Biochemist: The site on yeast PET54 mixes aromatic rings with acidic and basic side chains. How does a binder cover the greasy parts while giving the charges suitable partners?

The target is: MKASSKAIKLVLDHLKSTGRVLGSVESGNSATISEKTASVNKQQQLQEKKPSVLQYRSYNPYLVKEDFLSILPENLYKKRGQFTNELDFQLMKVRDPKYFQFKDQYYLFFNDYNSLTEYIKLTKHSRINKIRVKMTPLAQPLPTLLTKLQRYSKNLYNAFRSSEQYFEGLNEKVDVSGEFTTNQLRSILDSVEEIENKSVLVWNIPTKLRSHDILNYFWFYNIRSSFKIYWDDEMKRNLRFISFENSHDAYRFKRNYHGLLAKELLTLSEKGDAADYSLEMDDSKILIEHLSE

The starting minibinder, 102 residues long, is: SDEVRELLERARFLLWYAMWLIAKAEHLADQGDYEEAIRLFNEALEILEMALDLLDQARKKAEELGDPSLAEKIRDEMKEARERLELAEERIQRAEQKLKEK

Modelled complex:
Amino acid sequence: MKASSKAIKLVLDHLKSTGRVLGSVESGNSATISEKTASVNKQQQLQEKKPSVLQYRSYNPYLVKEDFLSILPENLYKKRGQFTNELDFQLMKVRDPKYFQFKDQYYLFFNDYNSLTEYIKLTKHSRINKIRVKMTPLAQPLPTLLTKLQRYSKNLYNAFRSSEQYFEGLNEKVDVSGEFTTNQLRSILDSVEEIENKSVLVWNIPTKLRSHDILNYFWFYNIRSSFKIYWDDEMKRNLRFISFENSHDAYRFKRNYHGLLAKELLTLSEKGDAADYSLEMDDSKILIEHLSE
Amino acid sequence: SDEVRELLERARFLLWYAMWLIAKAEHLADQGDYEEAIRLFNEALEILEMALDLLDQARKKAEELGDPSLAEKIRDEMKEARERLELAEERIQRAEQKLKEK
Repeated sequence: MKASSKAIKLVLDHLKSTGRVLGSVESGNSATISEKTASVNKQQQLQEKKPSVLQYRSYNPYLVKEDFLSILPENLYKKRGQFTNELDFQLMKVRDPKYFQFKDQYYLFFNDYNSLTEYIKLTKHSRINKIRVKMTPLAQPLPTLLTKLQRYSKNLYNAFRSSEQYFEGLNEKVDVSGEFTTNQLRSILDSVEEIENKSVLVWNIPTKLRSHDILNYFWFYNIRSSFKIYWDDEMKRNLRFISFENSHDAYRFKRNYHGLLAKELLTLSEKGDAADYSLEMDDSKILIEHLSE
Repeated sequence: SDEVRELLERARFLLWYAMWLIAKAEHLADQGDYEEAIRLFNEALEILEMALDLLDQARKKAEELGDPSLAEKIRDEMKEARERLELAEERIQRAEQKLKEK
């Protein structure tokens, strides 16, 4: 009857990776009747618990914490020179868990729901870059949010270590065991921030350059891991993940190589000369995104 | 089924790249670097056209599989991509005007 159910599921999985499909289909059920009844009650309780998280949708991937603090009334957060703990939040740029691409949204993680509510009230009529702010409490239950963020954190950690761990880990289940707590959430965010500070995404590095070539040419940048996370020979586009032992080298790498013509990198790396370039290389530039910026 | 999934994944990847280019170009234009902004907007246009071609292929294969619901969702995504293309064209014209004033 529904011979297309596999195709529908595959497209839904693709659409979920863009954030265009609701996550309501994530539940798995294998409990007995007695266990099912108890499990449903516990799951409903957890699903009704709202995390203290605001969602802000924006195309602009360059927003930083100060952009969200500067729209507060000046006398509330600058009194005595600094911000109060009650209005403090942790900012996260939301990224796809497979390719680490920005998903046009930010999460603001507050210590409690009262602080979240006060922030909404104080910023109700504010603007960031002349665009009216619309801060929306995240509707996802805490368990769903933690599972999603843990998937991202694990994939990022694995990529930080090696290509083998990244690719092997893509299909592993994420274990968010026990209680779903704000301490788990903070731990995930801190781990993500540490790794993102040391990592870049690089578009259009020539496919002739293998990980060994990257490590050899850039030897003084202290690269920990470098691999193609996605490539498409037909479209002549690829994305490389590069991690560094420290954040200074990640920043320096972006500063020095962002905007370099891809064919010039081949010449600099001694991997080929200009006469060996495929005409299909065209004038593509190396474009670098630092994950923390 | 695998063909549709692969086409959508490739299209989505290009859409992310194009949106990143547009965001960077808008940032450069705000800083007054209109020449580089225009170049990035033009690259984004090219990438959006590639993504639209892939989405159209995915839509056709969804119709061949007898899944009009999926084909409609893909058409909606194509509409959004076209809106981004029009935005980029508008931004190019605005940046070109400001470059001449500069």

Structural biologist: We can compare variants, though every structure and outcome here is computed rather than measured. The starting design is the current lead, and the calculation cannot place it reliably on the target.

Biochemist: What does E80V, in the binder's third helix, do?

Structural biologist: Its predicted effect is neutral. With either glutamate or valine there, the binder finds no settled position, and the change is not kept.

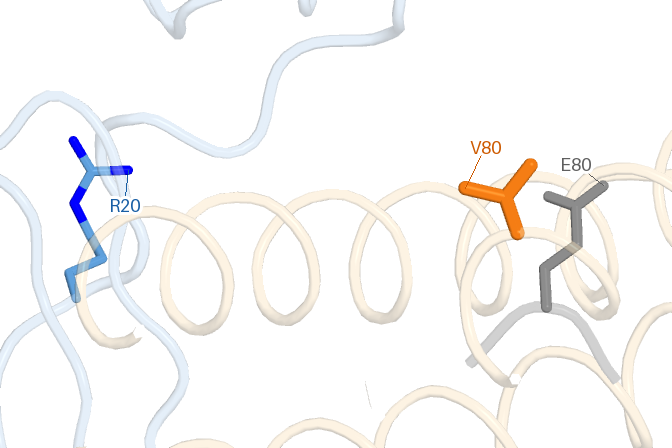
E80V near target R20, with the old side chain gray, the new one orange and the target residue blue. Dashes in these pictures mark polar contacts in a single prediction; only those that persist from model to model count as bonds in the text.

Biochemist: And M50R, in helix 2?

Structural biologist: It is predicted to be harmless, with no real gain. The binder now has a defined placement, its arginine lying against target E234 and M235 and forming a salt bridge with E234, but the current lead stands.

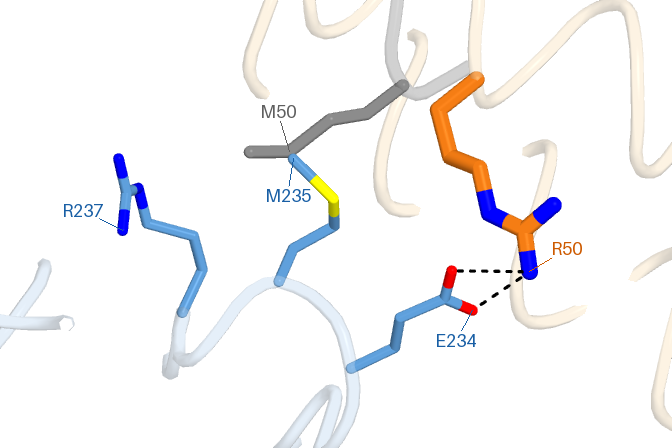
M50R with target E234, M235 and R237.

Biochemist: What about M50K?

Structural biologist: That outperforms the start in silico and becomes the current lead. Lysine pairs with target E234, as neutral methionine cannot, and rests against M235. Arginine has the same partners, so the contacts don't explain lysine's advantage.

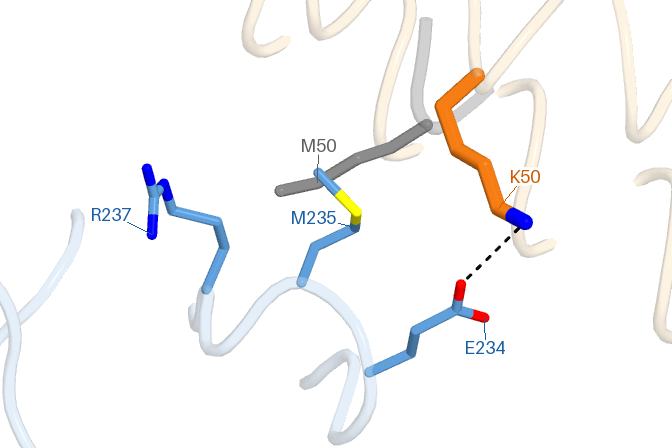
M50K with target E234, M235 and R237.

Biochemist: How does H27A fare, in helix 1?

Structural biologist: The calculation neither favors nor disfavors it, so histidine stays. Neither side chain has a lasting target partner. Elsewhere, binder K24 meets target L287 and binder L87 meets target Y59, without evident benefit.

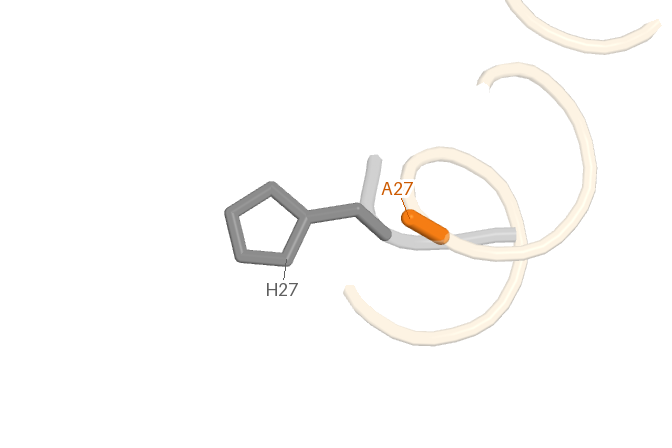
H27A, with no target residue near enough to draw.

Biochemist: And H27Q?

Structural biologist: Again the predicted effect is neutral. Unlike histidine, glutamine leans on target Y62, but that doesn't displace the current lead.

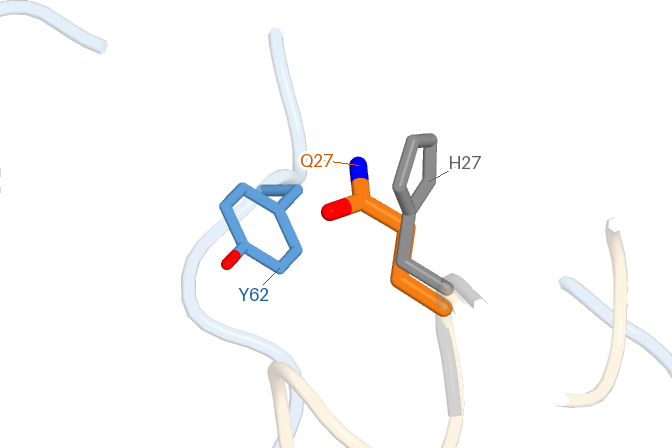
H27Q with target Y62.

Biochemist: What happens with R10H, earlier in that helix?

Structural biologist: It is predicted to be very harmful and is dropped. The arginine forms salt bridges with target D232 and E234. Histidine, shorter and mostly uncharged, probably cannot replace them, and the binder's placement becomes uncertain.

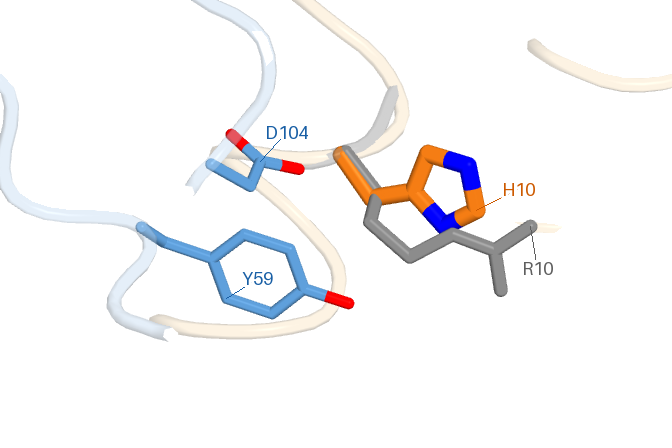
R10H with target Y59 and D104, the old binder overlaid on the new pose.

Biochemist: What does the H27E trial show?

Structural biologist: A positive predicted effect, so it joins M50K in the current lead. The glutamate only grazes target H258. Meanwhile, binder W20 trades target H258 and E289 for Y62 and W203, binder Y17 gains target N204, and binder M19 leaves target Y59. The benefit may therefore be indirect.

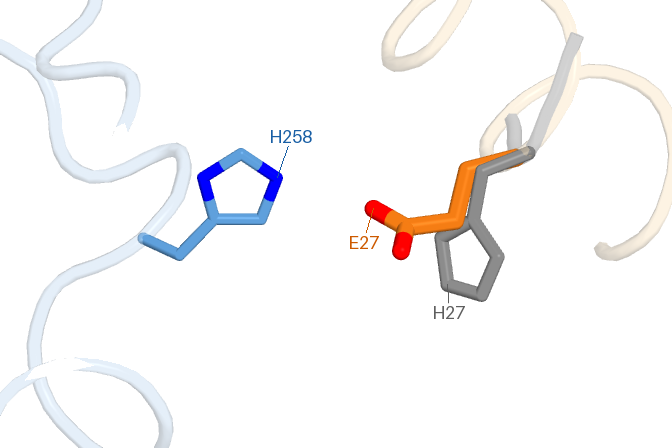
H27E with target H258, the old binder overlaid on the new pose.

Biochemist: And E43V, in helix 2?

Structural biologist: It underperforms badly in silico, so glutamate stays. A salt bridge to target R237 gives way to a glancing contact, the binder shifts, and its Y17 loses a hydrogen bond to R237. That arginine seems to need an acidic partner.

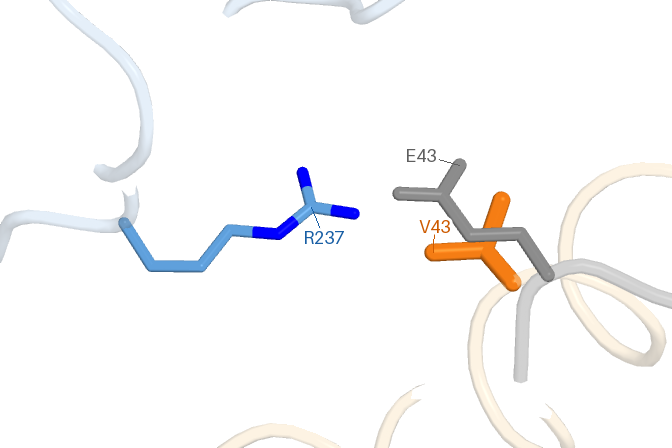
E43V with target R237.

Biochemist: What about Y17V, in helix 1?

Structural biologist: The calculation strongly disfavors it, and it is discarded. Tyrosine lies against target W203, N204, R237 and L287, hydrogen bonding to N204 and R237. With valine, no reliable arrangement emerges, perhaps because it offers neither that reach nor a hydroxyl.

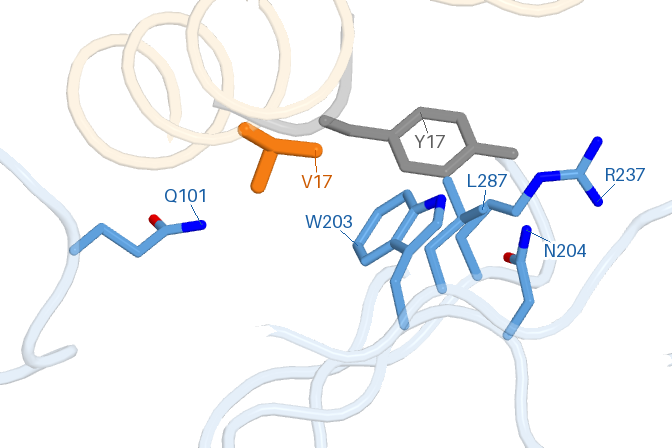
Y17V with target Q101, W203, N204, R237 and L287.

Biochemist: How does R10E compare?

Structural biologist: Its predicted effect is strongly negative, and arginine stays. An acid replaces the partner of target D232 and E234, and the binder loses its defined position, plausibly through charge repulsion.

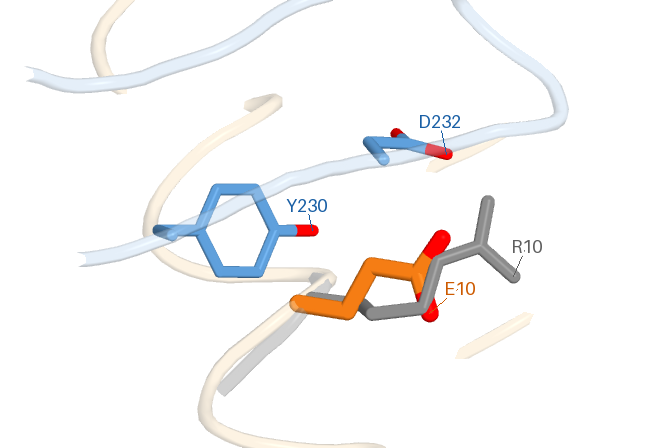
R10E with target Y230 and D232, the old binder overlaid on the new pose.

Biochemist: Suppose R10M and L14H in helix 1 come with E36D in helix 2?

Structural biologist: Together they underperform in silico, and none is kept. Methionine merely brushes target Y230, D232 and E234, giving up arginine's salt bridges. Binder position 14 still touches target M235, and the shorter acid at 36 keeps its salt bridge to target K285 but loses the packing. R10M is a plausible culprit, though this trial doesn't isolate it.

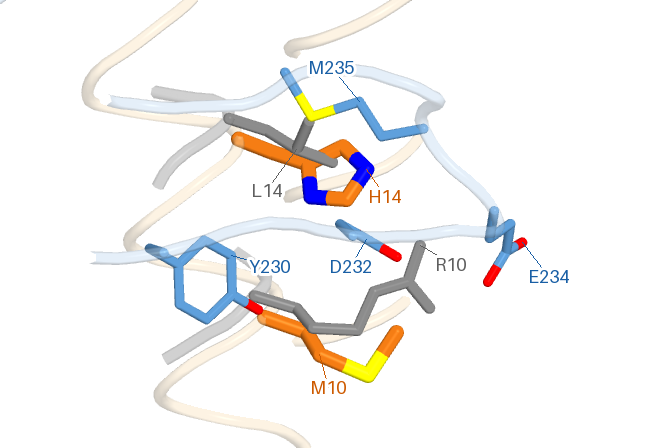
R10M and L14H with target Y230, D232, E234 and M235.

Biochemist: And W16F, Y17T and K24N together, all in helix 1?

Structural biologist: That combination is strongly favored by the calculation and becomes the current lead. The binder shifts. Its F16 rests on target Q101 and K103, where tryptophan covers D96, Y99, Q101 and W203. Threonine gives up tyrosine's other partners but stays against target W203, hydrogen bonding to it and Q101. Asparagine exchanges lysine's contacts with target G259, K285 and L287 for a hydrogen bond to H258.

Threonine is about valine's size, so its hydroxyl may matter, but no single change can take the credit.

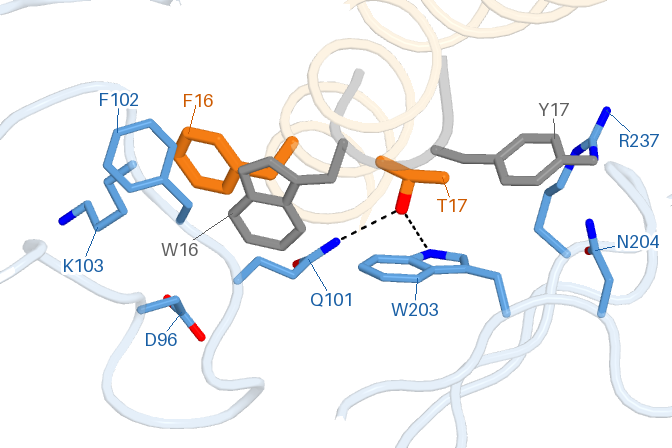
Y17T and W16F with target residues including Q101, K103 and W203.

Biochemist: What does M19R do, in the same helix?

Structural biologist: It is predicted to be harmless, but isn't carried forward. Arginine retains methionine's contact with target Y59 and adds a salt bridge to D104. Other effects may offset that: binder N24 swaps target H258 for Y62, and binder R39 approaches the like-charged target K285.

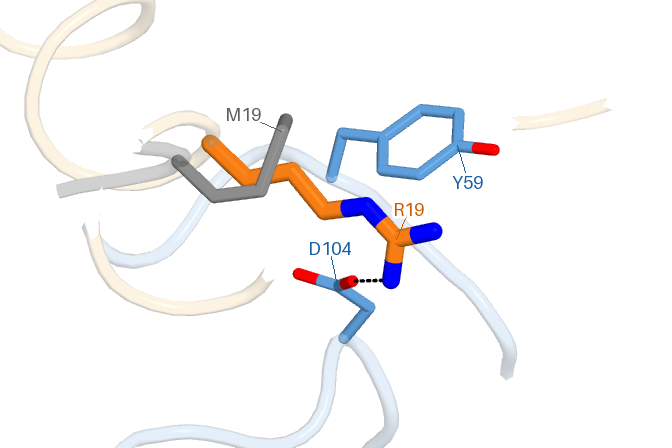
M19R with target Y59 and D104.

Biochemist: And E46I, in helix 2?

Structural biologist: It performs about level in silico, leaving the current lead in place. Either side chain only skims target M235, and new contacts from binder R39 to target D283 bring no clear gain.

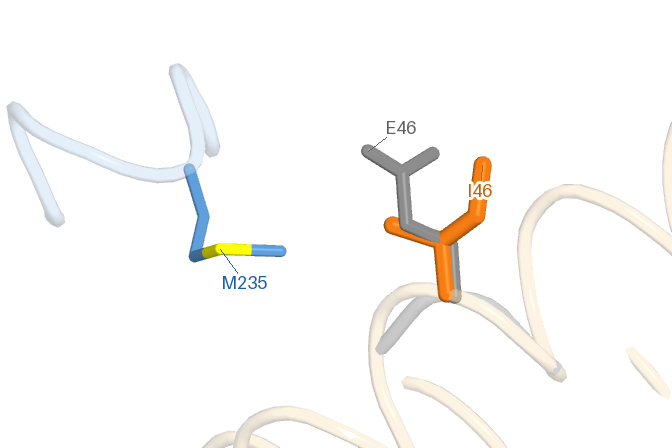
E46I with target M235.

Biochemist: Which design comes out best overall?

Structural biologist: The one carrying W16F, Y17T, K24N, H27E and M50K. It far outperforms the start in silico, with a confidently predicted interface.

Its sequence is: SDEVRELLERARFLLFTAMWLIANAEELADQGDYEEAIRLFNEALEILEKALDLLDQARKKAEELGDPSLAEKIRDEMKEARERLELAEERIQRAEQKLKEK

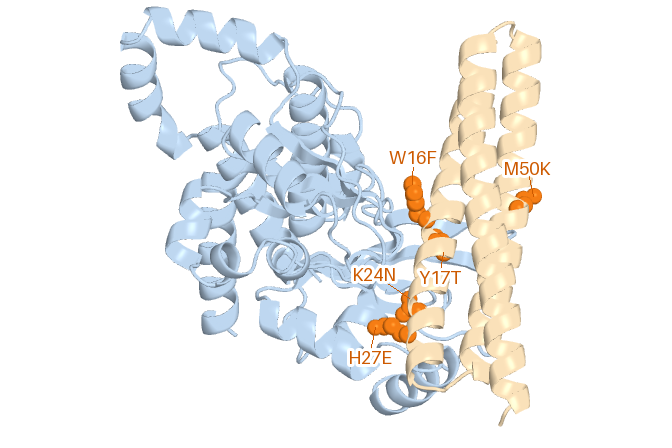
The final complex, with the target pale blue, the binder pale orange and side chains that differ from the start as orange spheres.

Biochemist: So what does this target want from a binder?

Structural biologist: The predictions favor an aromatic face on helix 1 with small polar groups set into it. Binder F13 covers target Y99, Q101, Y230 and L239, binder F16 meets Q101 and K103, and binder W20 sits among P61, Y62, W203, I288 and E289. The binder's T17, N24 and E27 supply hydrogen bonds, with E27 now reaching target Y62.

Around that face, they favor complementary charges: binder R10 for target D232 and E234, lysine at 50 for E234, and glutamate at 43 for R237. Binder E9, E36 and R84 also pair with target K98, K285 and D104, respectively, though none is tested alone. They argue against removing the positive charge at binder position 10 or putting valine at 17 or 43, and an extra salt bridge does not by itself ensure better predicted binding.